Student: The target is the head-to-tail stopper, with this sequence: MFPTPENNTIKHITREKIGENALGQPVYAEQPTIRERAVYGWRPKLARDGATAALDGRTITELYLLMPEGDYADGDVIELPDGKQYTVQGDVEDFNHGPFGWEPGYRLTMRRVHDGQA

The starting minibinder is: MSREELAKLYEFVDYINMVFMKYKYKAMKAAESNGKMRDEYGQLAMNLLELEDKTFDILVVINKLISEIDN

Structure prediction before any mutation:
Amino acid sequence: MFPTPENNTIKHITREKIGENALGQPVYAEQPTIRERAVYGWRPKLARDGATAALDGRTITELYLLMPEGDYADGDVIELPDGKQYTVQGDVEDFNHGPFGWEPGYRLTMRRVHDGQA
Amino acid sequence: MSREELAKLYEFVDYINMVFMKYKYKAMKAAESNGKMRDEYGQLAMNLLELEDKTFDILVVINKLISEIDN
Repeated sequence: MFPTPENNTIKHITREKIGENALGQPVYAEQPTIRERAVYGWRPKLARDGATAALDGRTITELYLLMPEGDYADGDVIELPDGKQYTVQGDVEDFNHGPFGWEPGYRLTMRRVHDGQA
Repeated sequence: MSREELAKLYEFVDYINMVFMKYKYKAMKAAESNGKMRDEYGQLAMNLLELEDKTFDILVVINKLISEIDN
């Protein structure tokens, strides 16, 4: 019996901009928009260029998410199947124009700050 | 190996790790949808997962080696 495939569905959580206030600041919907999206997978981001430091007993975990679609934005929240939530950091990287002719898709960095060791 | 060689190897391995992750996913989906060839796609997915894991292990080692050179 072959192993059951991994759950590669994540929740992509955003808040829609619904307008601006009198000061020109964006106003966002109170209720988040949640999309279930297929991804290729995720893995730890190697920390050599931006080592995460514990701050006041909190731990920072950084992952790469790899996905077929690139419409993710800085600040979006990604919930993995285990229920842990990560915040997208920066712009999506497009790997579909490499010199090898492969189209591996898109990659983003996402980060979770949590209490204690985890 | 020189720092330059290690950096080139890292870039190549990082790229193919992404390719293996993609095609492991696609093989898993094919196994779900193809009863006739389910076992073959399942085996392909398992082998690609192994390659994904090994290529990540290589990235970890290369990072350590470059760090030693830079120190």

Tutor: Every structure here, and every gain, loss or tie, is a computational estimate rather than a measurement.

Student: Take a binder with phenylalanine in place of both Tyr23 and Tyr25, leucine in place of Met28 and aspartate in place of Glu32. Is its predicted binding stronger or weaker?

Tutor: Far weaker, so the starting sequence stays the working design. Originally, Tyr23 rests on the target's Trp102, Tyr25 on its Asn8 and Tyr40, and Met28 on its Pro5, which Glu32 only grazes. The mutant has no reliable bound structure, and no single substitution can be blamed.

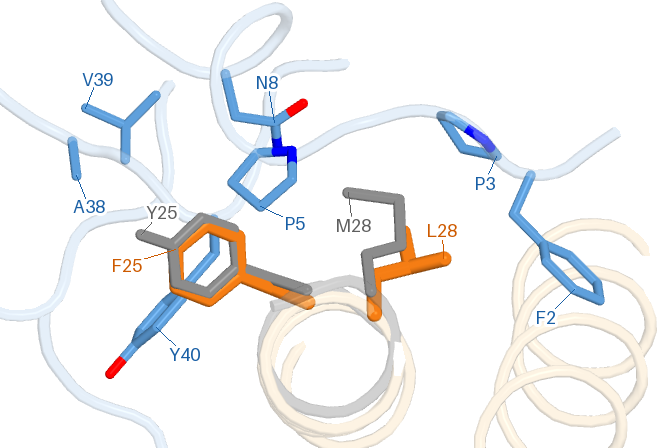
Phenylalanine in place of Tyr25 and leucine in place of Met28, with old side chains gray, new ones orange and target residues, including Pro5, Asn8 and Tyr40, blue. Throughout, dashed lines are the polar contacts of just the one model drawn; the text goes by what most predictions agree on, which may be fewer bonds.

Student: Is asparagine in place of Asp39 expected to enhance or reduce affinity?

Tutor: It is expected to do neither, and is not kept. Neither side chain holds a steady contact with the target, which may be why removing the charge matters little.

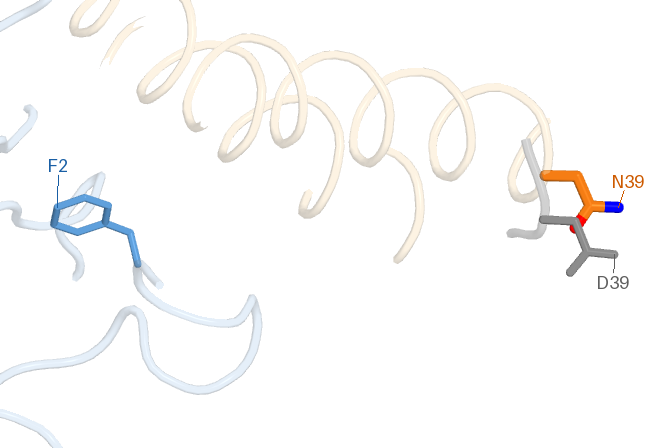
Asparagine in place of Asp39, with target Phe2.

Student: Is it a downgrade to put glutamate in place of Tyr15, leucine in place of Lys24, threonine in place of Asp39 and arginine in place of Gln43?

Tutor: Yes, a large predicted downgrade, with no dependable placement on the target. Tyr15 lies against the target's Phe95, Trp102 and Pro104 and hydrogen-bonds to the Trp102 backbone, while the other three make little or no contact. Putting a charge in that oily patch is the likeliest cause, though it is not isolated.

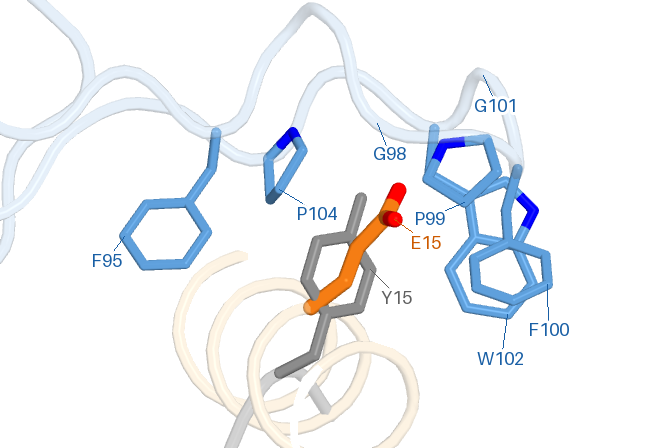
Glutamate in place of Tyr15, with target Phe95, Trp102 and Pro104.

Student: Stronger or weaker with leucine in place of Phe12, histidine in place of Lys22, glutamine in place of Met46 and methionine in place of Val60?

Tutor: Predicted to be much weaker. Lys22 lies along the target's Tyr40 and Pro104 and hydrogen-bonds to its Glu103 backbone, while Met46 meets its Pro3. Histidine may lack lysine's reach, but the mutant's position is too uncertain to tell.

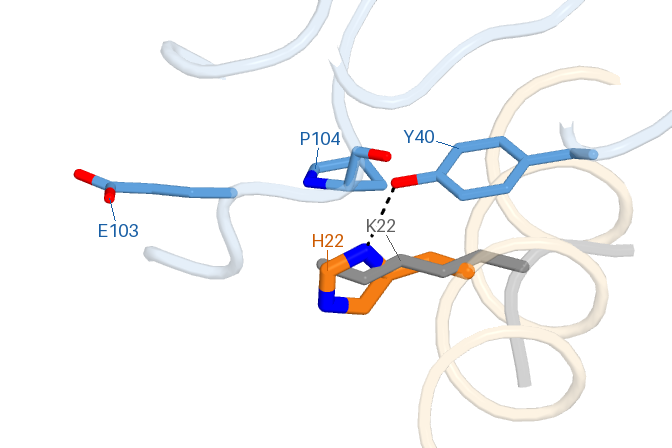
Histidine in place of Lys22, with target Tyr40, Glu103 and Pro104.

Student: Should isoleucine in place of Phe56 raise or lower affinity?

Tutor: It is expected to lower it. Phe56, on the binder's second helix, covers the target's Arg43, Pro44 and Leu46, and the mutant finds no convincing fit. Isoleucine is also hydrophobic, so phenylalanine's particular size and shape probably matter.

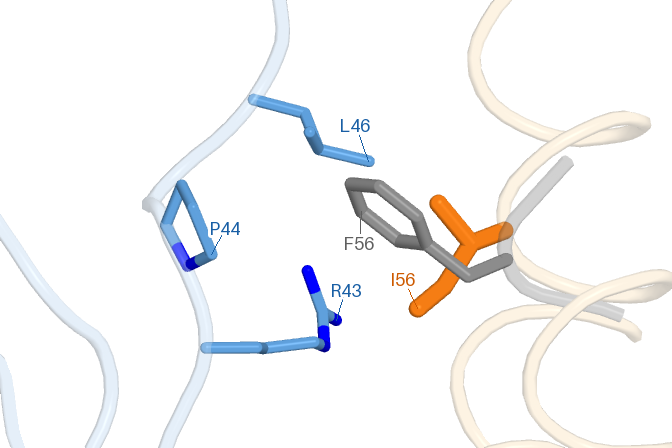
Isoleucine in place of Phe56, with target Arg43, Pro44 and Leu46.

Student: Would valine in place of Tyr15, tryptophan in place of Met21, phenylalanine in place of Gly42 and leucine in place of Asn63 be a step down?

Tutor: Yes, a steep one in the prediction. Besides Tyr15's contacts, this puts at risk Met21's fit against the target's Tyr40, Gly41 and Leu66, and Asn63's against its Arg48. Gly42 only brushes target Phe2. Valine may be too small or tryptophan too bulky, but there is no trustworthy complex to inspect.

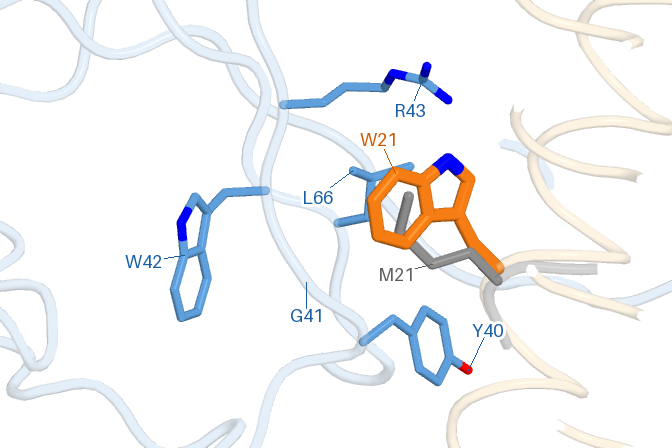
Tryptophan in place of Met21, with target Tyr40, Gly41 and Leu66.

Student: Which word fits lysine in place of Met18, stronger or weaker?

Tutor: Weaker, by a wide computed margin. Met18 nestles among the target's Leu66, Phe95 and Arg107, whereas the mutant has no clear docking position. Lysine would probably bury a positive charge among hydrophobic groups, next to an already positive arginine.

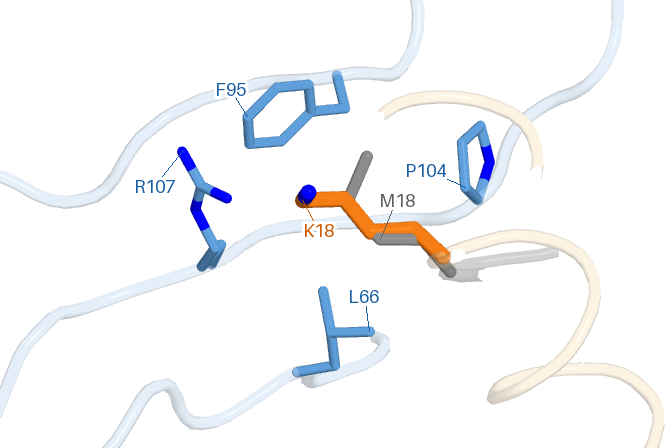
Lysine in place of Met18, with target Leu66, Phe95 and Arg107.

Student: What about phenylalanine in place of both Tyr15 and Met18, tyrosine in place of Lys24 and asparagine in place of Asp39: enhancing or reducing?

Tutor: Expected to be reducing. Phenylalanine lacks the hydroxyl with which Tyr15 presumably bonds to target Trp102, and is stiffer than Met18. Either could matter, but the bound arrangement is unresolved.

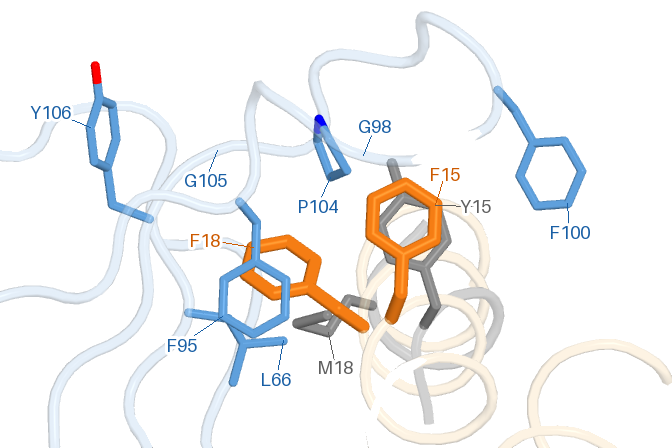
Phenylalanine in place of Met18 and Tyr15, with target Leu66, Phe95, Phe100 and Pro104.

Student: Should lysine in place of Leu49 count as a downgrade?

Tutor: No, a predicted upgrade, and it becomes the working design. Leu49 has no lasting contact, whereas lysine forms a salt bridge with the target's Glu6, which the binder's Met28 now also touches. Pairing with that acidic loop residue plausibly explains the gain.

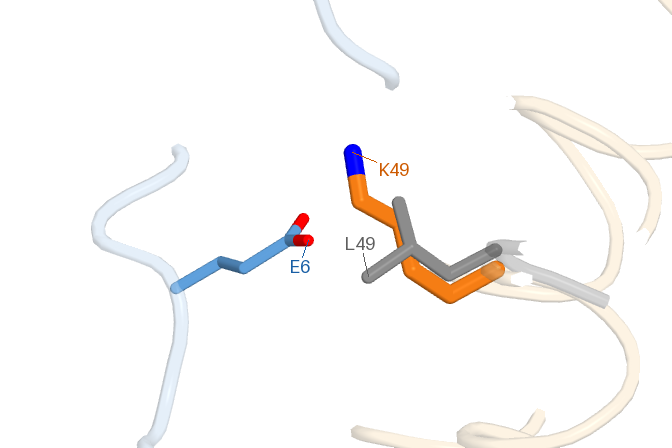
Lysine in place of Leu49, with target Glu6.

Student: Is binding stronger or weaker with isoleucine in place of Tyr10, valine in place of Tyr25, phenylalanine in place of Met46 and tyrosine in place of Phe56?

Tutor: Far weaker, as modelled, with no credible complex. All four original residues touch the target; Tyr10 now lies against its Leu46, Arg48 and Asp49, hydrogen-bonding to the last. Short branched side chains may not span what the tyrosines cover, but the effects cannot be separated.

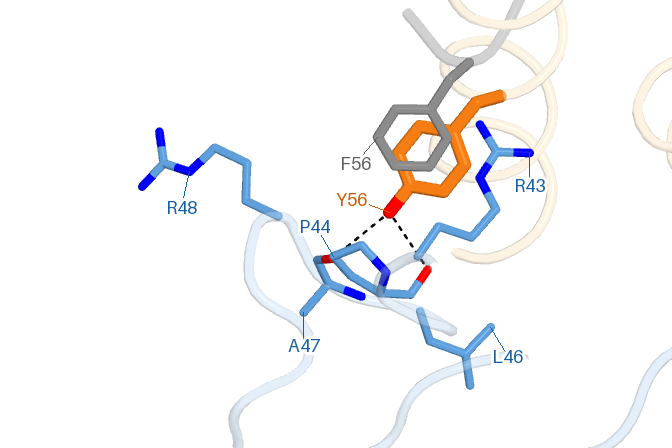
Tyrosine in place of Phe56, with target Arg43, Pro44 and Leu46.

Student: Do glutamate in place of Ala7, asparagine in place of Asp39, methionine in place of Lys54 and proline in place of Glu68 enhance or reduce affinity?

Tutor: They are expected to enhance it, and all four enter the working design. The binder's Glu7 and Glu11 both gain salt bridges to the target's Arg48, and the binder's Arg3 no longer sits near that like charge. Asn39 meets target Phe2, while Met54 and Pro68 make no steady contact. The binder's Asn63 trades packing against Arg48 for a hydrogen bond to the target's Ala47 backbone, and Tyr23 leaves target Trp102. Better charge pairing is a reasonable explanation, but the credit belongs to the set.

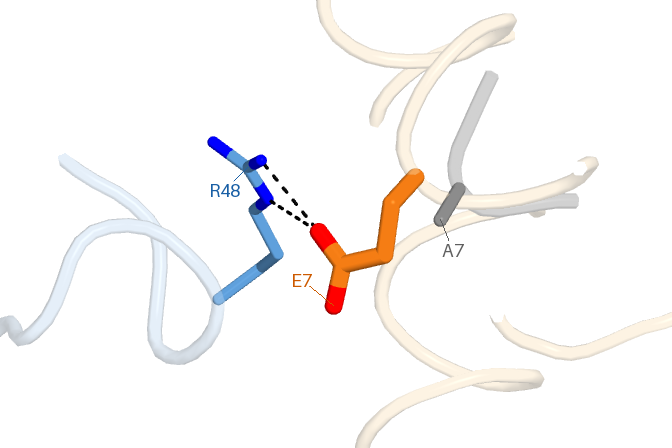
Glutamate in place of Ala7, with target Arg48.

Student: Is histidine in place of Leu59 a step back from that design?

Tutor: Yes, a large predicted one. Leu59 only skims the target's Arg43 and Leu46. Histidine settles against Leu46, and the binder's Met46 gains target Phe2, but the binder's Tyr10 loses Leu46. The polar ring may be displacing a better partner.

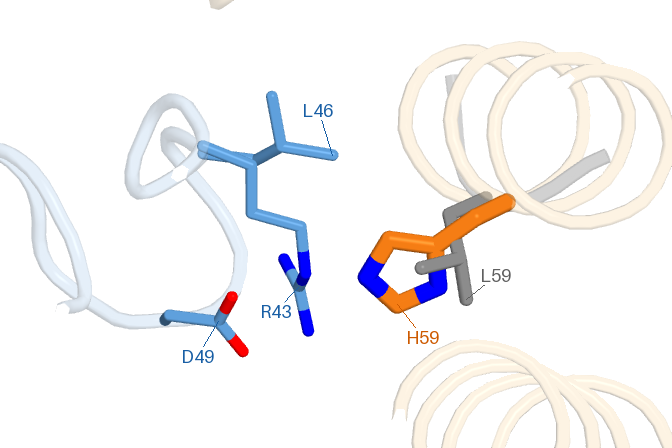
Histidine in place of Leu59, with target Arg43, Leu46 and Asp49.

Student: Stronger or weaker with aspartate in place of Asn63?

Tutor: Neither; predicted binding is about equal, so Asn63 stays. Both side chains touch the target's Leu46 and hydrogen-bond to its backbone at Ala47 and Arg48, probably because their shapes are alike. Added contacts, such as the binder's Val60 with Leu46, bring no clear benefit.

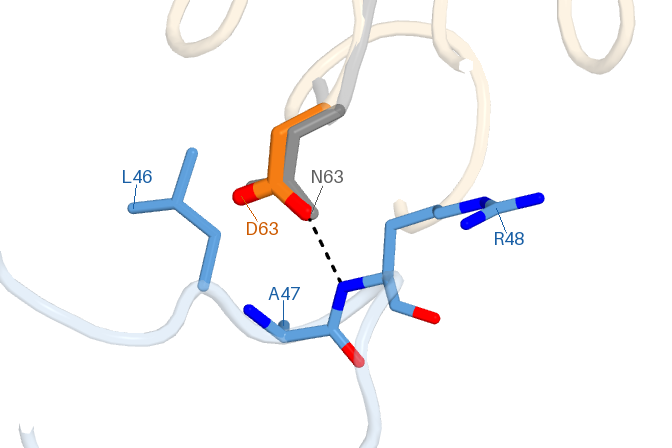
Aspartate in place of Asn63, with target Leu46, Ala47 and Arg48.

Student: Should affinity rise or fall with leucine in place of both Met18 and Phe56, isoleucine in place of Val60 and glutamate in place of Asn63?

Tutor: It is expected to fall sharply. Leu18 keeps the target's Leu66 and Phe95 but loses its Pro104 and Arg107, and Leu56 keeps only its Arg43. The binder's Glu11 also loses its salt bridge. Ile60 gains target Leu46 and Glu63 retains the backbone bonds, apparently too little compensation.

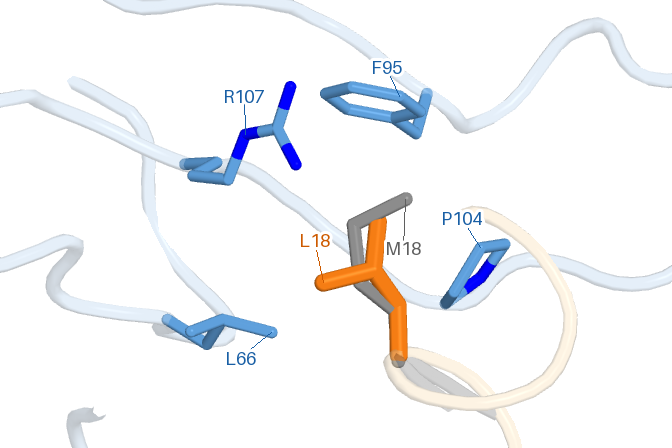
Leucine in place of Met18, with target Leu66, Phe95, Pro104 and Arg107.

Student: Is the mutant with tyrosine in place of Glu7, glutamine in place of Met18, isoleucine in place of Asn39 and histidine in place of Lys49 a downgrade?

Tutor: Yes, a severe one by prediction, and it cannot be placed reliably. It gives up Glu7's charge pairing with target Arg48 and makes position 18 polar, either of which could contribute. In the working design, Asn39 touches target Phe2, while Lys49 now only grazes target Glu6.

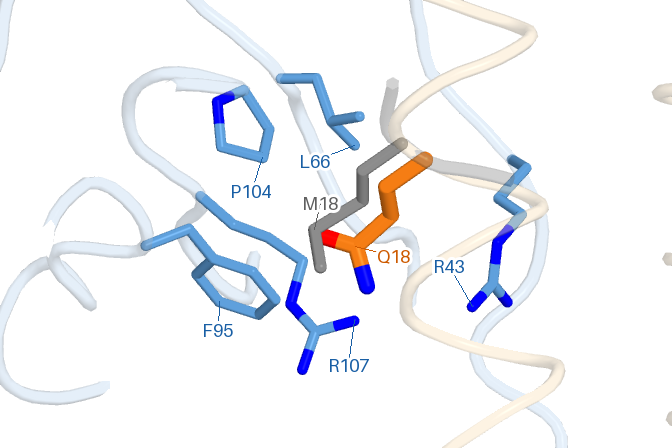
Glutamine in place of Met18, with target Leu66, Phe95, Pro104 and Arg107.

Student: Stronger or weaker with phenylalanine in place of Tyr10, lysine in place of both Met46 and Val61, and methionine in place of Phe56?

Tutor: Computed to be much weaker. Without a hydroxyl, Phe10 loses the hydrogen bond to target Asp49. Lys46 lets go of target Pro3, Met56 misses target Arg43, and Lys61, like valine, has no steady partner. The binder's Glu11 and Asn63 also lose their bonds to target Arg48, so several losses probably add up.

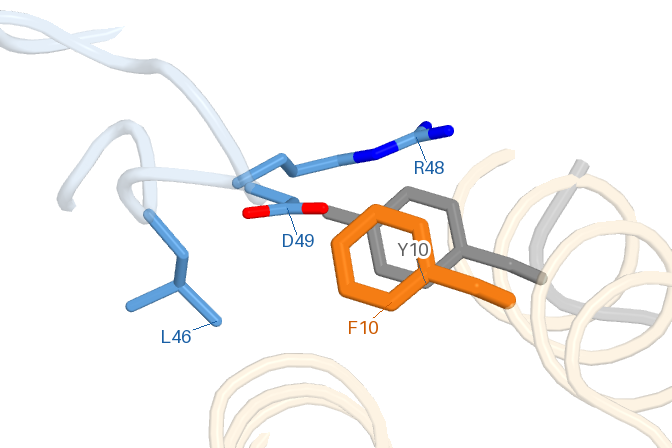
Phenylalanine in place of Tyr10, with target Leu46, Arg48 and Asp49.

Student: Does leucine in place of Lys49 enhance or reduce affinity?

Tutor: It is expected to reduce it. Leucine makes no stable contact, and the binder's Lys24 loses a salt bridge to target Glu6, although Tyr23 regains target Trp102. Lys49 may help by keeping positive charge near Glu6, even with little direct contact.

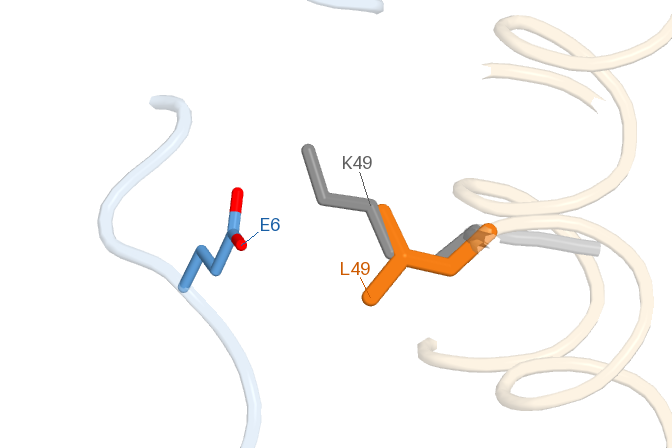
Leucine in place of Lys49, with target Glu6.

Student: Is it a downgrade to have phenylalanine in place of Met18, proline in place of Gly35, lysine in place of Arg38 and methionine in place of Gln43?

Tutor: Yes, a predicted downgrade. Phe18 keeps the target's Leu66, Phe95 and Pro104 and adds its Tyr40, Gly105 and Tyr106, but loses its Arg107. Lys38 touches target Phe2 as arginine does, and neither Pro35 nor Met43 holds a contact. The contacts alone do not explain the drop.

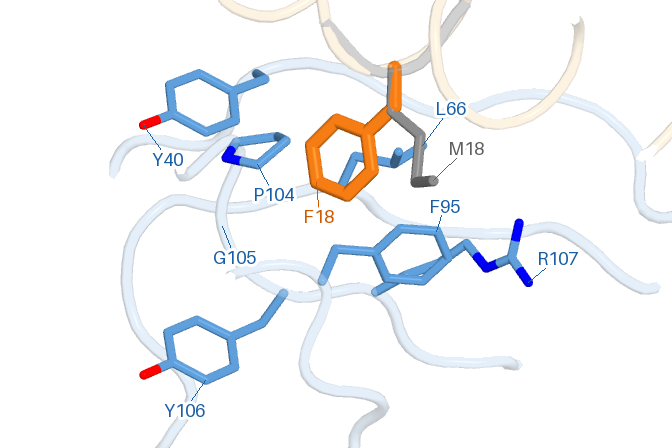
Phenylalanine in place of Met18, with target Tyr40, Leu66, Phe95, Pro104 and Arg107.

Student: Which design is best overall?

Tutor: The working design carrying Glu7, Asn39, Lys49, Met54 and Pro68, which has a confidently modelled interface and is predicted to be far better than the start: MSREELEKLYEFVDYINMVFMKYKYKAMKAAESNGKMRNEYGQLAMNLKELEDMTFDILVVINKLISPIDN

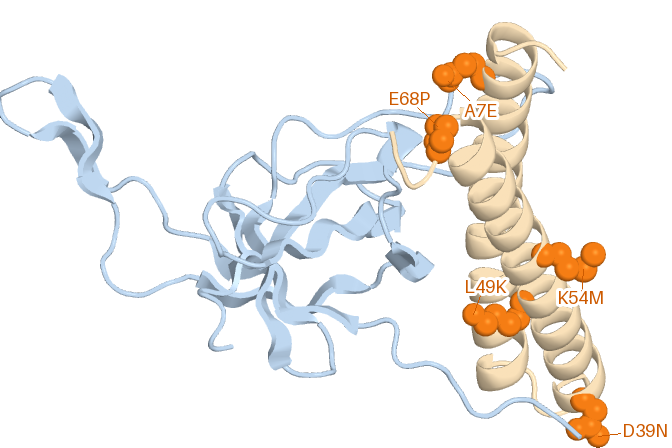
The final complex, with the target pale blue, the binder pale orange and the side chains that differ from the start as orange spheres.

Student: What does this target want from a binder?

Tutor: The predictions favor a hydrophobic center on the binder's first helix, with Tyr15, Met18, Val19, Met21 and the long chain of Lys22 covering the target's Tyr40, Leu66, Phe95, Trp102 and Pro104. The binder's aromatic Tyr10 and Phe56 share target Leu46. Its Asp14 pairs with target Arg43 and Arg107, though no mutant tests that position.

Around this center, they favor complementary charges: glutamates at binder positions 7 and 11 for target Arg48, and lysines at 24 and 49 for target Glu6. Asparagine or aspartate at 63 serves for the backbone hydrogen bonds.

The clearest things to avoid are lysine at 18, isoleucine at 56, histidine at 59 and leucine at 49, each unfavorable alone. Every mutant that replaces Tyr10, Tyr15, Met18 or Phe56 is predicted to do worse, although most carry other substitutions too.